Nanobody substitutions against a pyridoxamine 5'-phosphate oxidase domain protein

The target is a pyridoxamine 5'-phosphate oxidase N-terminal domain-containing protein from the Terrabacteria group.

Target sequence, possibly one domain of the protein: MNTIPDSHRDLFDGAHIATLSTLGADGTPQVTALWYLADGDTVATSLMTSRQKYKNILAHPKATLFIIDPANPFRTLEIRADASIESDPDLALFDRVVRRYGQDPATFPAPREDRVVLRLTPTRVVAQG

Starting nanobody (VHH): QLQLVETGGGLVKPGGSLRLSCVVSGFTLRVYFMAWVRQAPGKELEWVSTIEGNTGDAYYEDSVRGRFTISTDNAKNTLYLQMSSLKPEDTAVYYCARVRTLLGSRGYRADPWGQGTQVTVSS

The two are predicted to dock like this:
């Protein structure tokens, strides 16, 4: 099933620290933490093009996002997705993510150069707990 | 108001070289991914190359790697494709396009597109 169930919609729509799994050209998985933003039926986040996860997505355009409920570690949402890259020319997506996590984009101490949008389109959703 | 205008096509003998240009107006190409795509007579569109405007990182279809070089001149808002060691199989209309979405290094959805420039490689 590729839709977010109502029982776990709060995790999808929330502002948690998620885990993103990507695969390199040699099939080696890489796992990193990130901020995410629900955007319709997709998930969006900002990446720098210098990061290994960006390079992994270009080589293998699939990713898995995993969210653990911080209040209940047995309650989880796994989103297996097709991954795509979009330009973020005005940093509009980056700024939305920063604000979603309670920070001011004007003062947030992250680099603003070479950022793109990673978009995850769910292909399979597994909810537990 | 977005426009992409390709020039530089023509007739060339096998082994020859051409440089295609795509002059962009209505947006700044440096902050986008840009692509060259070609269509041979009677064939489907074939992705040729993509460049990331910010970094200059470039990706190529296997049959053109080592022979073609994609590049940009951000001051002139212009995308280039330097083609060398041309073969009859390279005969096609070549389009430049702004990549709206990358689907891996080879896949794309693009908008807008140029009108294309004809490249003919013939003895």
């Amino acid at each position: 099933m590729n839709t977010i169930p109502d029982s776990h919609r709060d995790l999808f729509d929330g502002a948690h620290i998620a885990t993103l799994s990507t695969l390199g050209a040699d099939g080696t998985p890489q796992v990193t933490a990130l901020w995410y933003l629900a955007d319709g039926d997709t998930v969006a986040t900002s990446l720098m093009t210098s990061r290994q996860k960006y390079k992994n997505i270009l080589a293998h355009p699939k990713a898995t996002l995993f969210i653990i409920d911080p209040a209940n570690p047995f309650r989880t949402l796994e989103i297996r997705a097709d991954a795509s890259i979009e330009s973020d020319p005005d940093l509009a997506l980056f700024d939305r993510v920063v604000r979603r996590y309670g920070q001011d984009p004007a003062t947030f101490p992250a680099p603003r150069e070479d950022r793109v949008v990673l978009r995850l389109t769910p292909t399979r959703v597994v909810a537990q707990g | 108001q977005l426009q992409l205008v390709e020039t530089g096509g023509g007739l060339v003998k096998p082994g020859g070289s051409l440089r295609l240009s795509c002059v962009v107006s209505g947006f700044t190409l440096r902050v986008y991914f840009m692509a060259w795509v070609r269509q041979a007579p009677g064939k489907e569109l074939e992705w040729v190359s993509t460049i990331e405007g910010n970094t200059g990182d470039a990706y190529y279809e296997d049959s053109v790697r080592g022979r073609f070089t994609i590049s940009t001149d951000n001051a002139k808002n212009t995308l280039y494709l330097q083609m060398s060691s041309l073969k009859p199989e390279d005969t096609a209309v070549y389009y430049c396009a702004r990549v709206r979405t990358l689907l891996g290094s080879r896949g794309y959805r693009a908008d807008p597109w140029g009108q294309g420039t004809q490249v003919t490689v013939s003895s």

The site combines the target's helical Tyr54 and Leu58, strand residues Ser84, Ile85, Glu86 and Val116, and loop residues Thr49, Pro61, Ser87, Pro89 and Asp114. Numbering is sequential along each chain and follows no antibody scheme.

All structures are predicted, and changes in binding are computed from them rather than measured. Each step is compared with the working design, the best variant so far. Substituted residues always belong to the nanobody, and the residues they touch belong to the target.

1. This step puts histidine in place of Phe33 and tyrosine in place of Gly104. Phe33, in CDR1, rests against Tyr54, Ile85 and Val116, while Gly104, in CDR3, grazes Ile57, Leu58 and Pro61. Predicted binding is far weaker, and no reliable bound arrangement emerges. A polar ring may suit the hydrophobic patch poorly, or tyrosine may lack room.

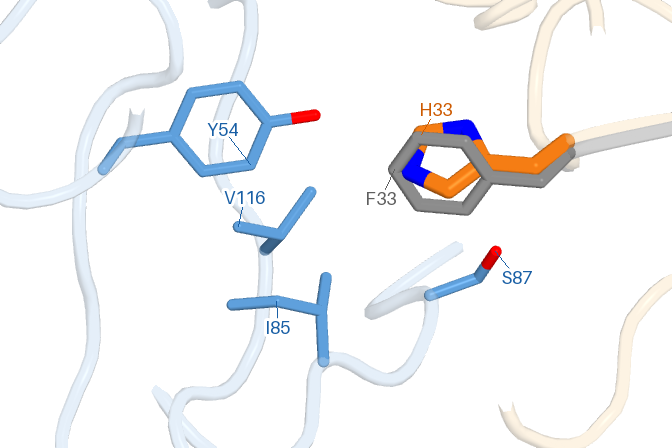
Histidine in place of Phe33, overlaid on the earlier pose near target Tyr54, Ile85 and Val116, with the old side chain gray, the new one orange and target residues blue. Here and below, any dashes link polar atoms that lie close in one sampled model; a bond that most other predictions lack is treated as absent in the text.

2. CDR3 receives tyrosine in place of Arg100, which brushes Ile85 and Glu86, and histidine in place of Leu103, which brushes Pro61 and Ser84. The pair is expected to hurt greatly. The variant cannot be placed with confidence, but losing a positive charge near the target's Glu86 is one possible cause.

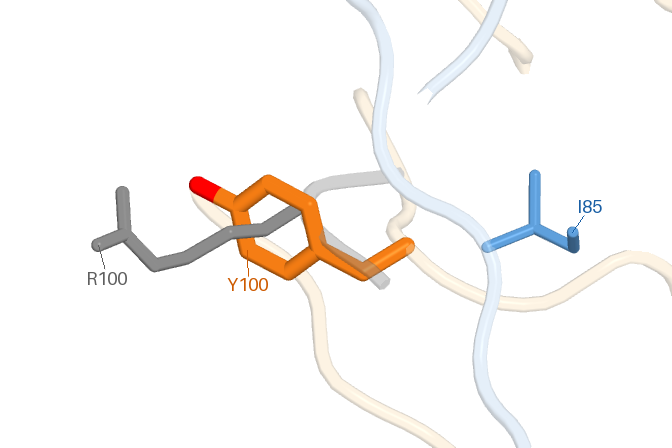
Tyrosine in place of Arg100, overlaid on the earlier pose beside target Ile85.

3. CDR1 takes methionine in place of Val31 and aspartate in place of Phe33. Val31 lies against Pro89 and makes a backbone hydrogen bond to Ser87; Phe33 covers Tyr54, Ile85 and Val116. The variant is far inferior by the score, and its position is uncertain. Burying a carboxylate against nonpolar side chains is probably costly, though methionine may contribute.

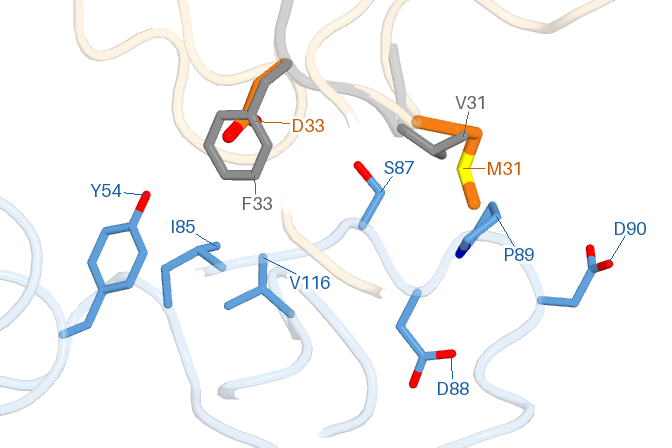
Aspartate in place of Phe33 and methionine in place of Val31, overlaid on the earlier pose near target Tyr54, Ile85, Pro89 and Val116.

4. Next come aspartate in place of Val31, which contacts Ser87 and Pro89, and leucine in place of Arg100, near Ile85 and Glu86. Together they are predicted to diminish binding sharply, leaving no dependable pose. Both make the nanobody more negative, which may be unfavorable beside an acidic stretch of the target.

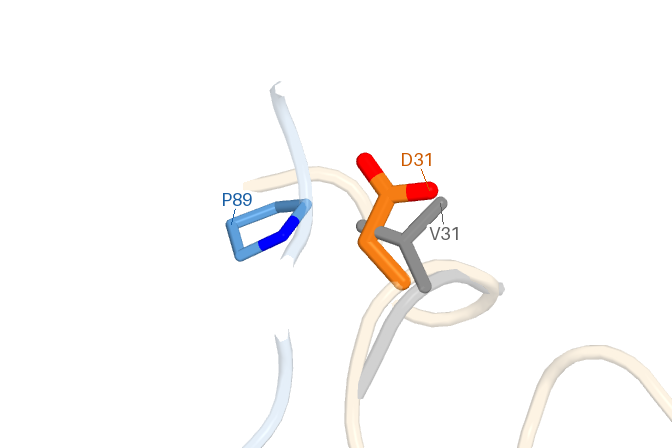
Aspartate in place of Val31, overlaid on the earlier pose beside target Pro89.

5. Histidine in place of Phe33 now accompanies glycine in place of Leu103. The phenylalanine sits on Tyr54, Ile85 and Val116, and the leucine skims Pro61 and Ser84. This is expected to be a much weaker binder, with no trustworthy contacts to inspect. The histidine shared with step 1 is suspect, although glycine could also loosen CDR3.

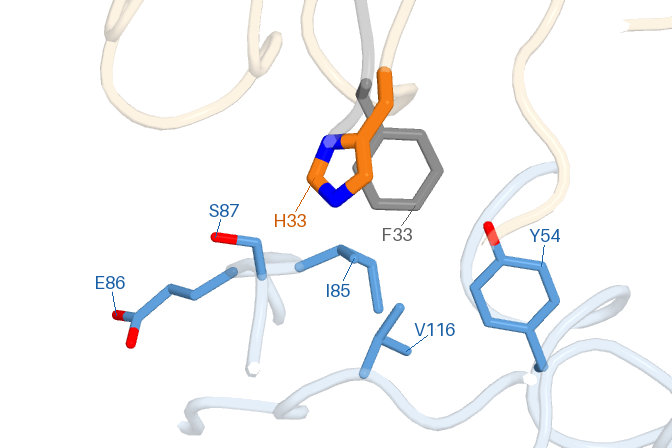
Histidine in place of Phe33, with target Tyr54, Ile85, Ser87 and Val116.

6. CDR3 gets phenylalanine in place of Arg100 and aspartate in place of Ser105. Arg100 lightly touches Ile85 and Glu86, while Ser105 leans on Leu58 and shares a backbone hydrogen bond with it. Predicted binding is much weaker, and the bound geometry is unresolved. Added negative charge may again be responsible. The starting nanobody remains the working design.

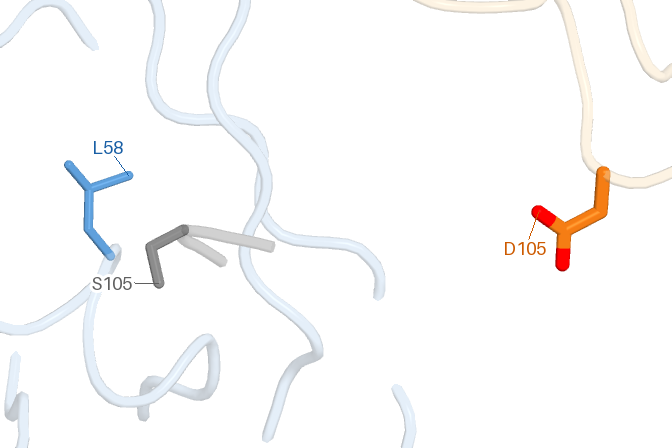
Aspartate in place of Ser105, overlaid on the earlier pose beside target Leu58.

7. The substitutions are phenylalanine in place of Glu52, a CDR2 residue grazing Thr49 and Tyr54, and proline in place of Ser105, which bonds to the backbone of Leu58. They are expected to help, and both enter the working design. Phe52 settles against Thr49 and Val116. Pro105 loses the hydrogen bond and only skims Leu58, Ala59 and Pro61, but the nanobody's Leu102 gains contact with Leu58. Covering nonpolar surface with a ring plausibly outweighs the lost bond.

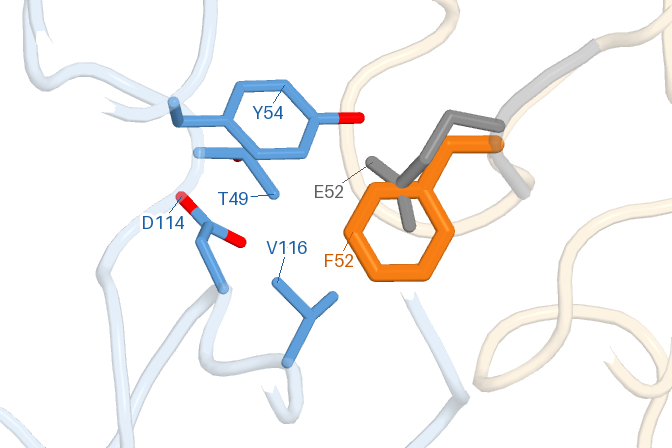
Phenylalanine in place of Glu52, with target Thr49, Tyr54, Asp114 and Val116.

8. CDR2 takes glutamate in place of Phe52, which covers Thr49 and Val116, and threonine in place of Asp57, which has no steady partner. By the score, the result is far inferior, and it has no convincing pose. This fits a useful role for the ring, though the threonine's effect cannot be separated.

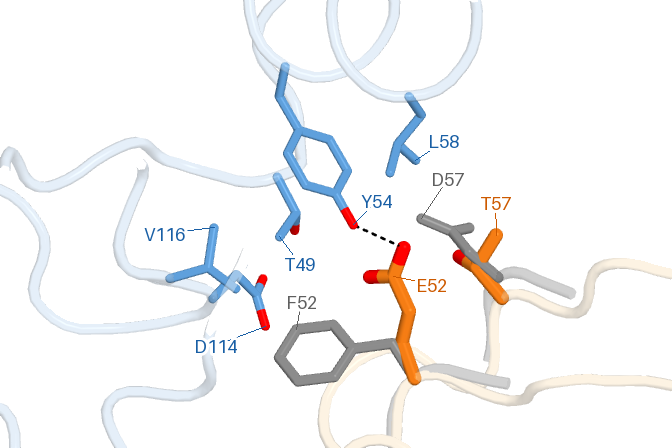
Glutamate in place of Phe52 and threonine in place of Asp57, with target Thr49, Tyr54 and Val116.

9. CDR3 carries valine in place of Leu103 and glycine in place of Pro105. Both old residues make light contact, the leucine with Pro61 and Ser84, the proline with Leu58, Ala59 and Pro61. Predicted binding is about the same, so neither substitution is kept. Val103 fits more closely against Pro61 and Ser84, while Gly105 just reaches Leu58 and the nanobody's Leu102 loses its hold there. Gain and loss may cancel.

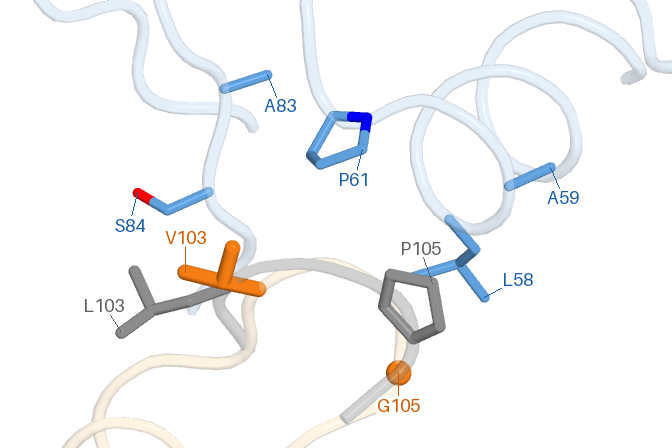
Valine in place of Leu103 and glycine in place of Pro105, with target Leu58, Pro61 and Ser84.

10. This variant has arginine in place of Phe52, which rests on Thr49 and Val116, and proline in place of Leu103, near Pro61 and Ser84. It is expected to be a far weaker binder and cannot be positioned reliably. A charged side chain may be a poor replacement for the ring, and proline may distort CDR3.

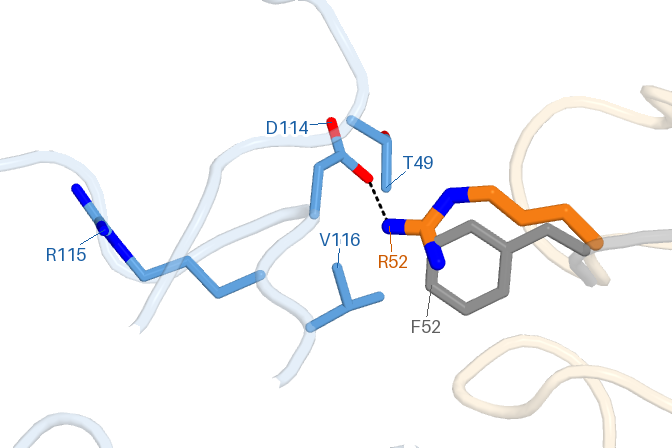
Arginine in place of Phe52, with target Thr49, Asp114, Arg115 and Val116.

11. Serine in place of Asn54 comes with valine in place of Leu103. Asn54, in CDR2, lies against Asp114 and hydrogen bonds to it; Leu103 brushes Pro61 and Ser84. The pair is predicted to boost binding and is carried forward. Ser54 keeps the hydrogen bond, Val103 presses on Pro61, and the nanobody's Phe52 now also reaches Asp114. The smaller serine may make room for that ring, but neither substitution is tested alone.

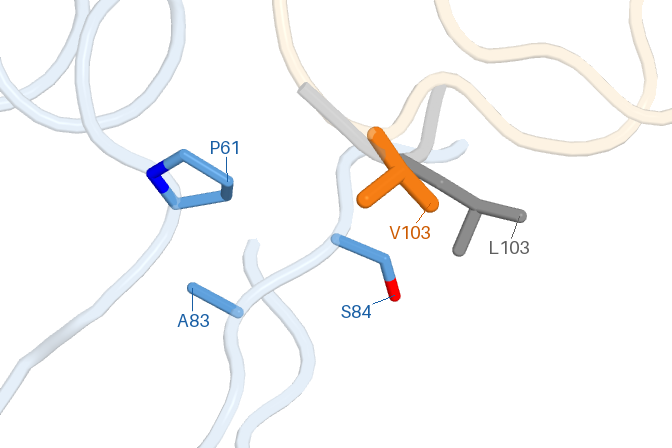
Valine in place of Leu103, with target Pro61, Ala83 and Ser84.

12. Here we have tyrosine in place of Asp57, now grazing Thr49, and glutamine in place of Arg100, loosely touching Ile85, Glu86 and Ser87. The combination is expected to hurt severely and is dropped. Tyr57 finds no steady partner, and Gln100 keeps the same light contacts. These explain little; arginine may matter through its charge or by shaping CDR3.

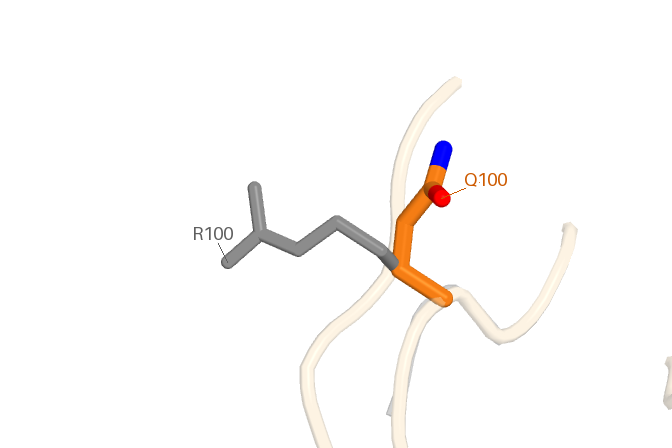
Glutamine in place of Arg100, with no target residue close enough to be drawn.

13. This step brings tryptophan in place of Tyr32, which lies on Ser87 and Pro89, and valine in place of Gly107, a CDR3 residue without steady target contact. Predicted binding is stronger, and both join the working design. Trp32 keeps the same partners, the nanobody's Phe33 gains contact with Ser87, and Val107 stays off the interface. The larger ring may seat CDR1 better, or valine may stiffen CDR3.

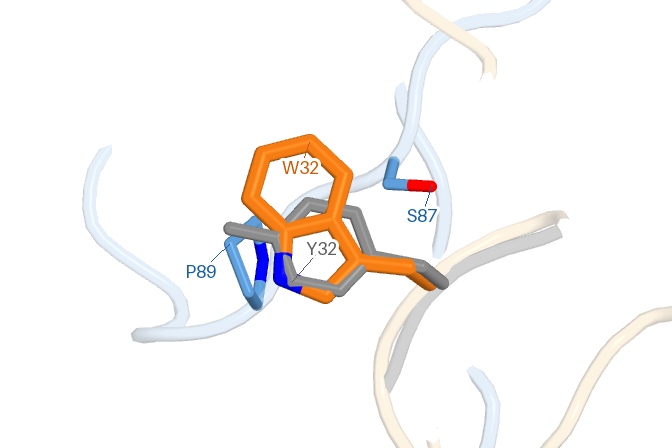
Tryptophan in place of Tyr32, with target Ser87 and Pro89.

14. Phenylalanine in place of Tyr59 is paired with threonine in place of Leu102. Tyr59, in CDR2, leans on Leu58; Leu102, in CDR3, lies against Ile85 and bonds to it backbone to backbone. The variant is far inferior by the score and is set aside. All these contacts persist, so they do not explain the loss. Threonine may bury less nonpolar surface, or the tyrosine hydroxyl may matter.

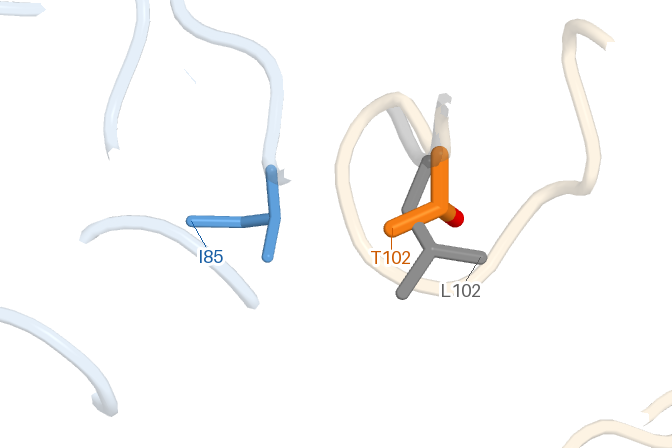
Threonine in place of Leu102, with target Ile85.

15. The nanobody takes tryptophan in place of Phe33 and isoleucine in place of Thr101. Phe33 now covers Ile85, Ser87 and Val116, with a backbone hydrogen bond to Ser87, while Thr101, in CDR3, skims Ser84, Ile85 and Glu86. The pair is predicted to diminish binding greatly and is not kept. Trp33 retains the bond but loses the close packing, whereas Ile101 keeps the same light contacts. Tryptophan is probably too large here.

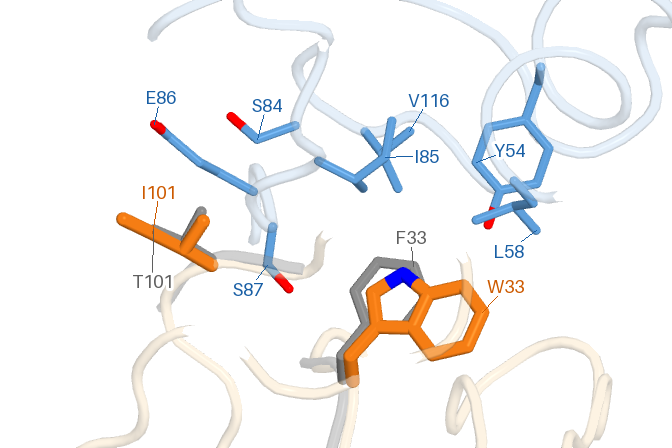
Tryptophan in place of Phe33 and isoleucine in place of Thr101, with target Ser84, Ile85, Glu86, Ser87 and Val116.

The best design overall comes from step 13 and carries Trp32, Phe52, Ser54, Val103, Pro105 and Val107. Its interface is modelled with confidence, and its predicted binding is far stronger than the starting nanobody's.

Final sequence: QLQLVETGGGLVKPGGSLRLSCVVSGFTLRVWFMAWVRQAPGKELEWVSTIFGSTGDAYYEDSVRGRFTISTDNAKNTLYLQMSSLKPEDTAVYYCARVRTLVGPRVYRADPWGQGTQVTVSS

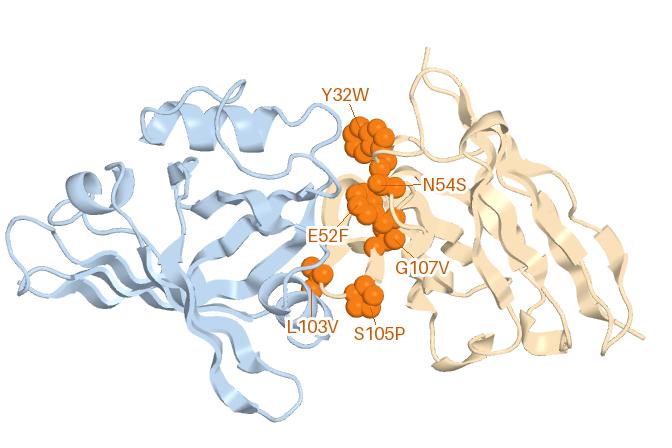
The final complex, with the target pale blue, the nanobody pale orange and side chains that differ from the start as orange spheres.

Against this target, the predictions favor a largely hydrophobic face with a few hydrogen bonds. In CDR1, that means a phenylalanine-sized ring at 33 over the target's Ile85, Ser87 and Val116, with a large aromatic at 32 and valine at 31 against its Pro89. In CDR2, they favor phenylalanine at 52 across the target's Thr49, Asp114 and Val116, a small hydrogen-bonding residue at 54 and threonine at 55 beside its Asp114, and tyrosine at 59 on its Leu58. In CDR3, they favor leucine at 102, paired through the backbone with the target's Ile85, and a compact nonpolar residue at 103 on its Pro61.

The predictions disfavor variants with polar or oversized side chains at nanobody position 33, charge at 52, aspartate at 31 or threonine at 102. They also favor keeping the nanobody's Arg100 despite its light contacts, since every variant lacking it fares much worse. Because the substitutions all come in pairs, each single-position preference remains an inference.